Interviewer: The target is a bacterial BON domain-containing protein, possibly just one domain of it: MSRKKDLSIAPFKNESECLQINGLTIENRLDRVSLYGSLDITRDKEGLEKAAKLKEIVDSVVAAMTGEELPDKVEVEQPDTVKNPFA

The starting minibinder is: SELARILAEKLLERFYKDPAVVEYLKELINEFGMSINEALDYAVRLGLKQFVKDYEKENGEKSLSPREEEEIAQKVLNAVKNNPELIAKLQ

Here is the predicted structure of the unmutated complex.
């Protein structure tokens, strides 16, 4: 039996931490936390658990950013200007 | 379903054999700052969306539910993330 995966991240402290909630990936980096993929939060007990877990992670991101001086905006180039190789 | 299998195999063939797809992934990583996992997720979903659109255009009707599309995406993602030859090209 494998060790249980880490259930939290230390926001912006490393480039290695990664969590998954079904198809949603939450990836820690020094300059961002990336959330990508997909997640259904169904209206049932399992959905509530997933929603609560996501909230916990987002709350930790907010806590890490609260109280520091932040730039107004960090430029992030969007990939939708690159030709779609599947078209 | 049979359509799901066909689309997944078509996607995997593109990731494994199409140099344009590998170069696209490298651009997502190197020019747009994505991790390997994020680039794979983005490209798999982009490719699946395109293939479903093409199929529906050719056949004139909706072909897959959103749940079915997500299942295909996850199947393809699991395969490409665990293909060492592809991962090596992206590192």
């Amino acid at each position: 039996m494998s060790r249980k995966k880490d259930l939290s991240i230390a926001p912006f402290k490393n480039e290695s931490e990664c969590l998954q909630i079904n198809g949603l990936t939450i990836e820690n980096r020094l300059d961002r936390v990336s959330l990508y993929g997909s997640l259904d939060i169904t209206r049932d007990k399992e959905g509530l658990e997933k929603a609560a877990k996501l909230k916990e992670i987002v709350d930790s991101v907010v806590a890490a950013m609260t109280g520091e001086e932040l730039p107004d905006k960090v430029e992030v180039e969007q990939p939708d200007t690159v030709k779609n190789p599947f078209a | 379903s049979e359509l799901a299998r066909i689309l997944a195999e078509k996607l995997l063939e593109r990731f494994y054999k199409d140099p344009a797809v590998v170069e696209y992934l490298k651009e997502l990583i190197n020019e747009f700052g994505m991790s390997i996992n994020e680039a794979l997720d983005y490209a798999v979903r982009l490719g699946l969306k395109q293939f479903v659109k093409d199929y529906e255009k050719e056949n004139g009707e909706k072909s897959l539910s959103p749940r079915e599309e997500e299942e295909i995406a996850q199947k393809v993602l699991n395969a490409v993330k665990n293909n060492p030859e592809l991962i090596a090209k992206l590192q």

Designer: All structures and effects on binding here are computed rather than measured, so they may be mistaken.

Interviewer: What does L46K, in the binder's third helix, do?

Designer: Predicted binding is about the same. The binder's Leu46 rests against target Asn84 and Phe86, while lysine keeps only Asn84. Binder Tyr24 picks up a contact with target Lys83, which may compensate. The starting design remains the template, the best design so far, on which each variant is built.

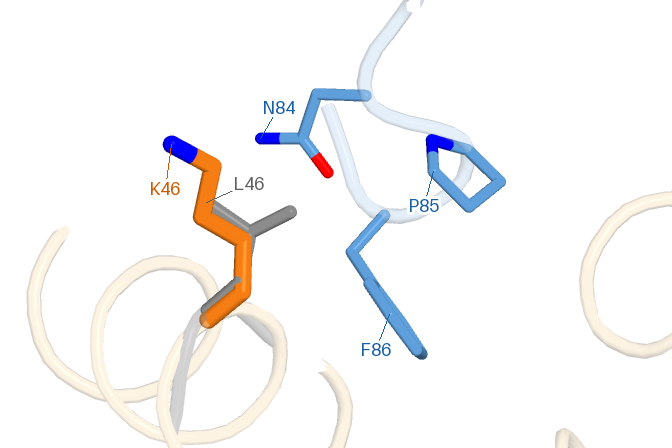
L46K beside target Asn84, Pro85 and Phe86, with the old side chain gray, the new one orange and the target's residues blue. Dashes in these pictures mark polar contacts in a single prediction; the discussion ignores those that don't recur across predictions.

Interviewer: And E27G/E38I, in the second and third helices?

Designer: That is a large predicted loss, so the template stays. In the template, binder Glu27 touches target Val82, and binder Glu38 lies against target Tyr36, close to the target's own Glu27. The variant cannot be placed reliably, so its contacts are unknown. Glycine and branched isoleucine could both make their helices less stable, but neither can be singled out.

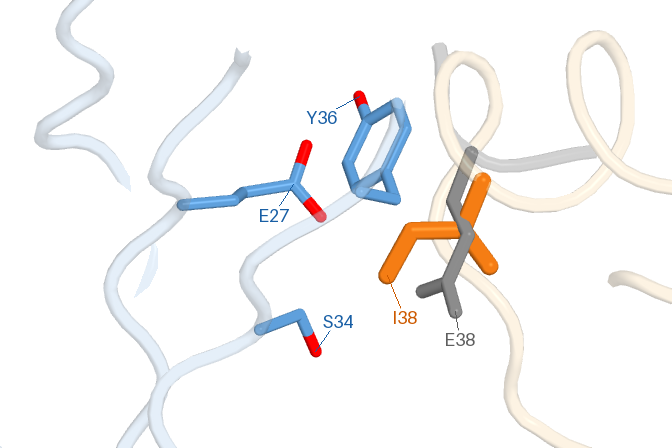
E38I with target Glu27, Ser34 and Tyr36.

Interviewer: What about E27I/E38Y at the same positions?

Designer: This pair is predicted to strengthen binding and becomes the template. Binder Ile27 still meets target Val82, and Tyr38 keeps both the contact and the backbone hydrogen bond with target Tyr36. Isoleucine plausibly suits the nonpolar valine, while tyrosine removes a negative charge near target Glu27. The previous variant removes that charge too, so relieving repulsion cannot be the whole explanation.

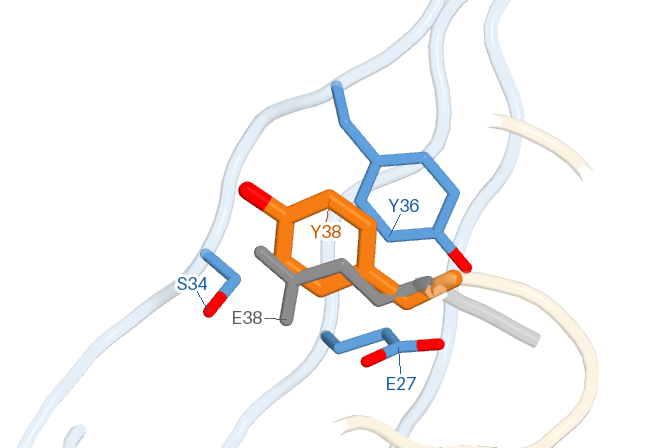
E38Y with target Glu27, Ser34 and Tyr36.

Interviewer: How does Q50I fare in the third helix?

Designer: It makes little predicted difference, and the template is unchanged. Binder Gln50 hydrogen-bonds to target Asn84 and touches Phe86 and Ala87. Isoleucine retains only Phe86, suggesting that the hydrogen bond is dispensable or that a more hydrophobic contact offsets its loss.

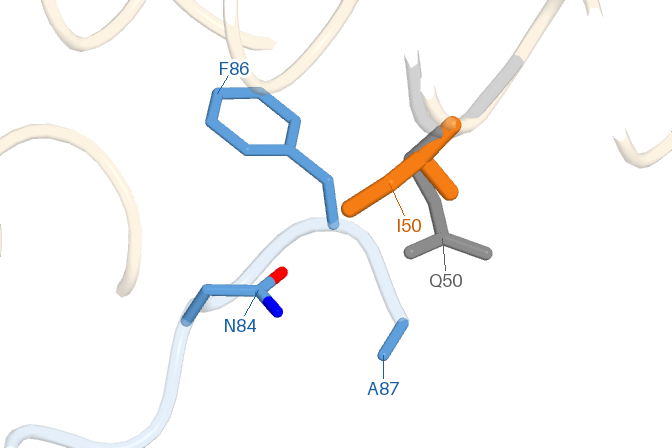
Q50I near target Asn84, Phe86 and Ala87.

Interviewer: What happens with F15I/Y24R, in the first two helices?

Designer: Predicted binding is weaker, so the pair is dropped. Binder Ile15 still touches target Phe86. Arg24 gives up tyrosine's contact with target Val82 but hydrogen-bonds to the backbone of Pro85 and Ala87. Nearby contacts rearrange, with binder Val21 losing target Pro85 and binder Leu46 losing Phe86, though others form. Removing both aromatic rings may spoil the fit despite the added hydrogen bonds, but either replacement could be responsible.

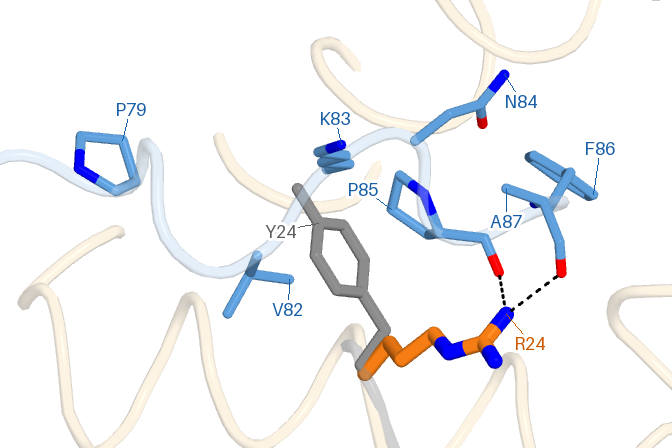
Y24R among target Pro79 and Val82 through Ala87.

Interviewer: And R45E, a charge reversal in the third helix?

Designer: It is a poorer predicted binder, and the template keeps arginine. Binder Arg45 lies against target Gly37, whereas glutamate finds no lasting contact. Binder Glu70 also loses its packing against target Ser38. Arginine's reach may matter at this loop, or a new negative charge may disturb Glu70.

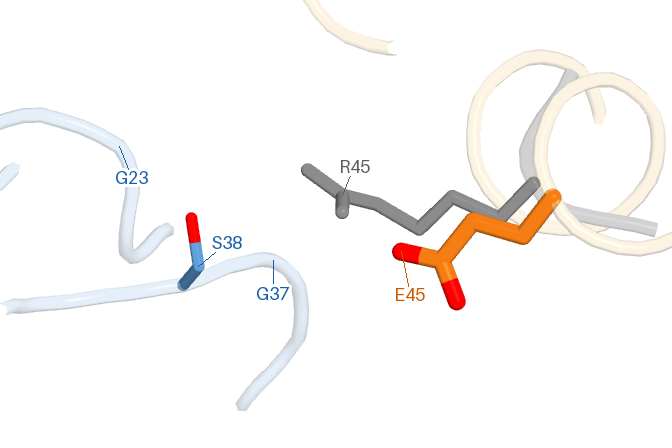
R45E near target Gly23, Gly37 and Ser38.

Interviewer: What of M34N/N37F, in the third helix and the loop before it?

Designer: Together they are predicted to weaken binding greatly, and neither is kept. In the template, binder Met34 grazes target Pro79, and Asn37 just reaches target Glu27 and Tyr36. The variant has no dependable modelled placement. A bulky ring at 37 might crowd the interface, but such light contacts do not explain so large a loss.

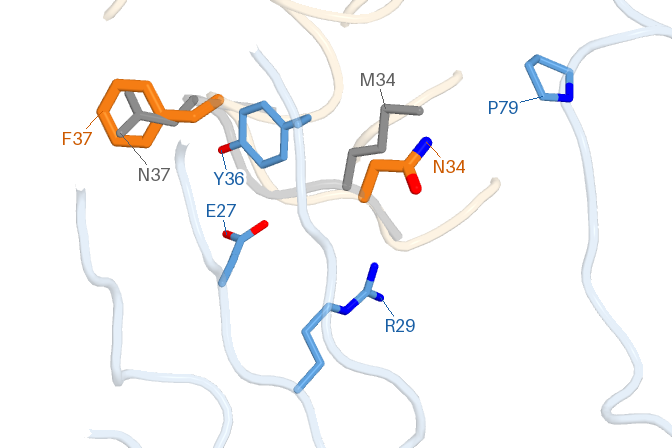
M34N/N37F with target Glu27, Arg29, Tyr36 and Pro79.

Interviewer: What does R14I do in the first helix?

Designer: Predicted binding holds level, and the template stands. Binder Arg14 hydrogen-bonds to the backbone of target Pro85 and leans on Phe86, while isoleucine keeps only the latter. Binder Val21 loses Pro85, but binder Ala43 gains Phe86. Nonpolar contact around that ring may be enough here.

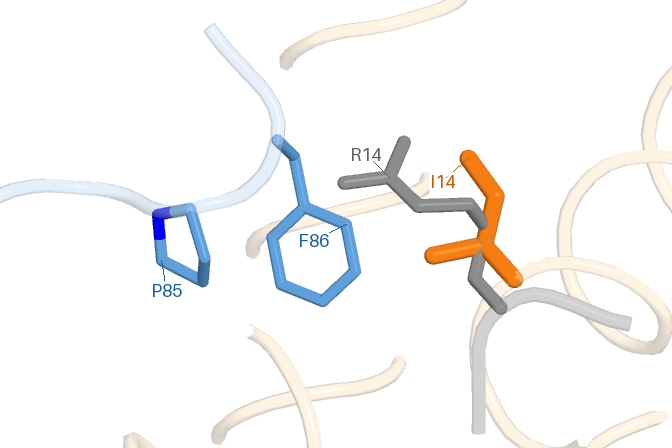
R14I beside target Pro85 and Phe86.

Interviewer: How about Y24M in the second helix?

Designer: There is no clear predicted gain or loss, so tyrosine stays. Methionine covers the same target residues, Val82 and Pro85, suggesting that a flexible hydrophobic chain can stand in for the ring. Binder Glu70 loses its hydrogen bond and contact with target Ser38 at no evident net cost.

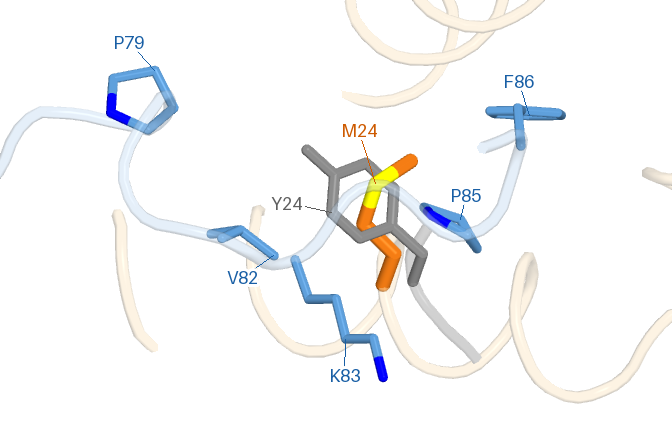
Y24M among target Pro79, Val82, Lys83, Pro85 and Phe86.

Interviewer: And D41E/Q74E, in the third and fourth helices?

Designer: Predicted binding is far weaker, and the variant is set aside. In the template, binder Asp41 sits against target Tyr36, and Gln74 brushes target Gly23 and Ser38. No trustworthy arrangement emerges for the variant. A longer acid at 41 or extra negative charge at 74 may suit this patch badly, but their effects cannot be separated.

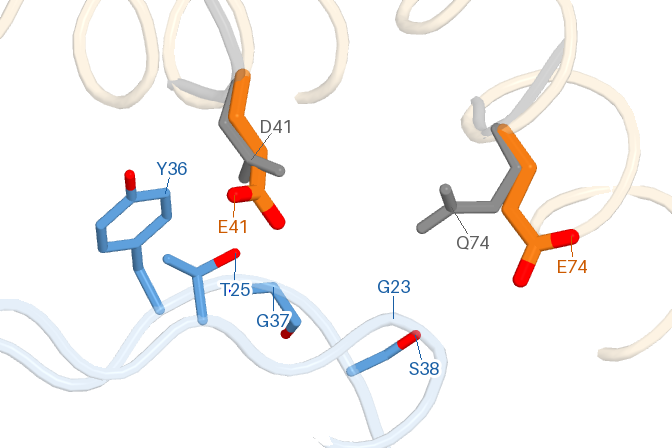
D41E/Q74E laid onto the earlier design's pose, with target Gly23, Thr25, Tyr36, Gly37 and Ser38.

Interviewer: What comes of Y42F in the third helix?

Designer: It is an equally good predicted binder, leaving the template as it is. Both rings rest on target Pro79, so the tyrosine hydroxyl appears to add little. Aromatic faces generally pair well with proline.

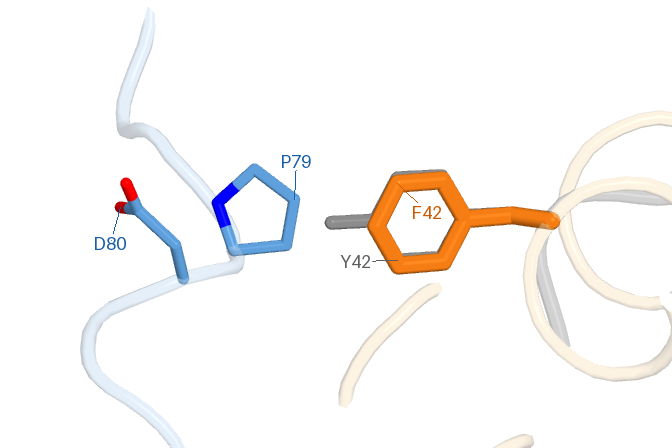
Y42F beside target Pro79 and Asp80.

Interviewer: What about K81R in the fourth helix?

Designer: That gives a predicted gain and becomes the template. Binder Lys81 has no persistent target contact, and arginine only skims target Tyr36. However, binder Asn37 now hydrogen-bonds to that tyrosine. Since the charge is unchanged, the benefit may be indirect, with arginine's broader tip helping to arrange its neighbors.

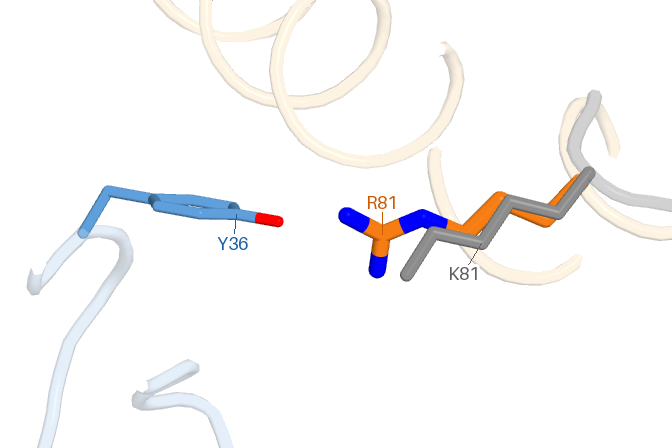
K81R near target Tyr36.

Interviewer: Back in the first helix, how does R14T do?

Designer: Predicted binding hardly moves, so the template retains Arg14. Like isoleucine, threonine loses the hydrogen bond to target Pro85 but still touches Phe86, and binder Ala43 again joins in against that ring. Both replacements suggest that this bond is optional.

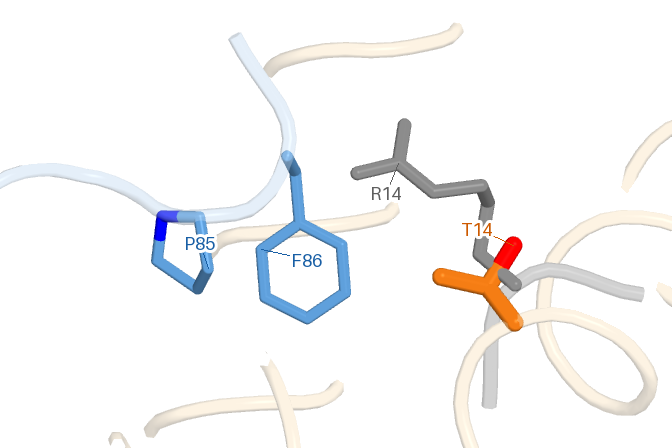
R14T beside target Pro85 and Phe86.

Interviewer: And I27V/Q50T, in the second and third helices?

Designer: The pair leaves predicted binding much as it is and is not carried forward. Binder Val27 still reaches target Val82. Thr50 preserves the hydrogen bond to target Asn84 and the contact with Phe86, losing Ala87. The smaller side chains seem to do much the same work.

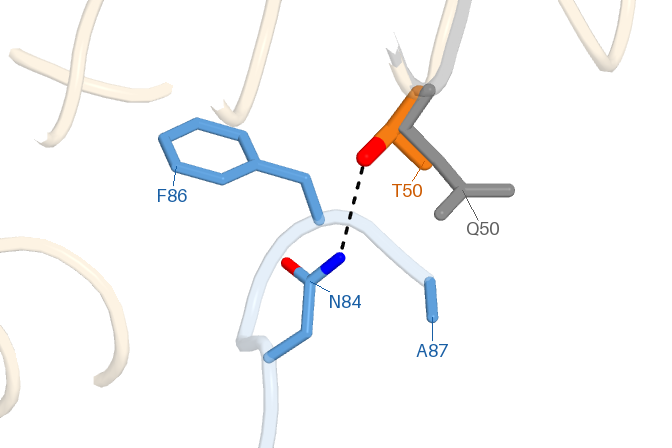
Q50T near target Asn84, Phe86 and Ala87.

Interviewer: What happens with F32A, at the end of the second helix?

Designer: Predicted binding is stronger, making this the template. Binder Phe32 touches target Glu77, Gln78, Pro79 and Val82. Alanine gives those up, but its backbone hydrogen-bonds to target Arg32, and binder Glu31 settles against target Glu77 with a hydrogen bond between their backbones. Binder Tyr38 trades its backbone bond to target Tyr36 for contact with Ser34. Removing the ring probably lets the chains approach more closely here.

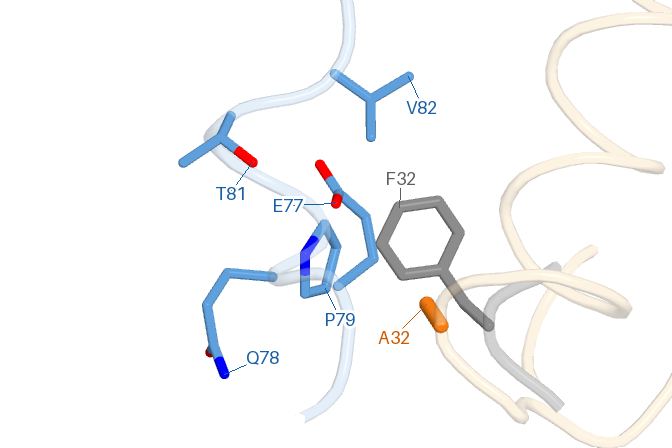
F32A with target Glu77, Gln78, Pro79, Thr81 and Val82.

Interviewer: And L28A, one helical turn earlier?

Designer: It is predicted to weaken binding, so leucine stays. Alanine still touches target Pro79, but binder Glu31 loses its contact and backbone bond with target Glu77. Gains elsewhere, including binder Tyr24 against Pro79 and Tyr38's restored bond to target Tyr36, apparently do not compensate. Leucine's bulk may hold this stretch of the target in position for backbone pairing.

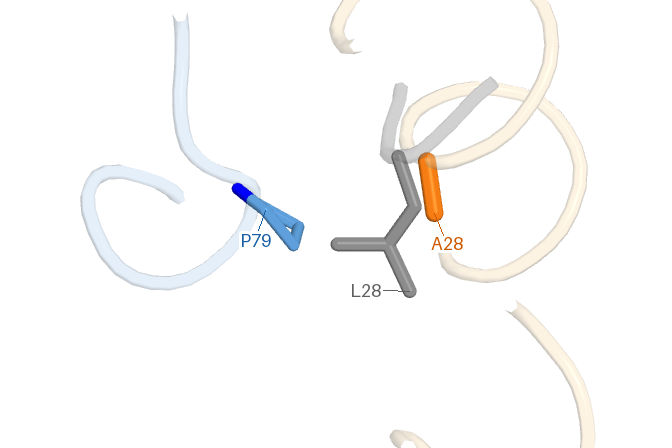
L28A beside target Pro79.

Interviewer: Which design comes out best overall?

Designer: The one carrying E27I/F32A/E38Y/K81R is a far better predicted binder than the start, with a confidently modelled interface. Its sequence is: SELARILAEKLLERFYKDPAVVEYLKILINEAGMSINYALDYAVRLGLKQFVKDYEKENGEKSLSPREEEEIAQKVLNAVRNNPELIAKLQ

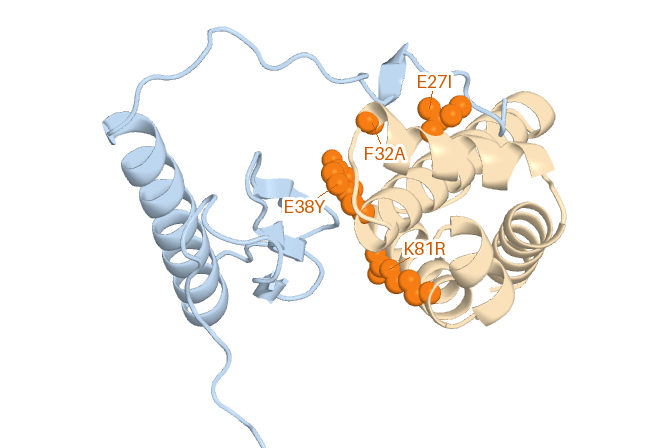
The whole final complex, with the target pale blue, the binder pale orange and the side chains that differ from the start as orange spheres.

Interviewer: So what does this target want from a binder?

Designer: The predictions favor a largely hydrophobic surface for target Pro79, Val82, Pro85 and Phe86, built from binder Phe15, Val21, Tyr24, Ile27, Leu28, Tyr42, Leu46 and Phe51. Leucine is preferred to alanine at 28, tyrosine or methionine serves at 24, and tyrosine or phenylalanine at 42. Positions 14, 46 and 50 tolerate varied chemistry. At 32, small alanine is favored, apparently making room for backbone hydrogen bonds.

Around target Tyr36 to Ser38, the predictions favor binder Asn37, Tyr38, Asp41, Arg45 and Arg81, although the evidence for the first three comes from paired replacements. They argue against glutamate at 45 and the pair F15I/Y24R, and most strongly against E27G/E38I, M34N/N37F and D41E/Q74E.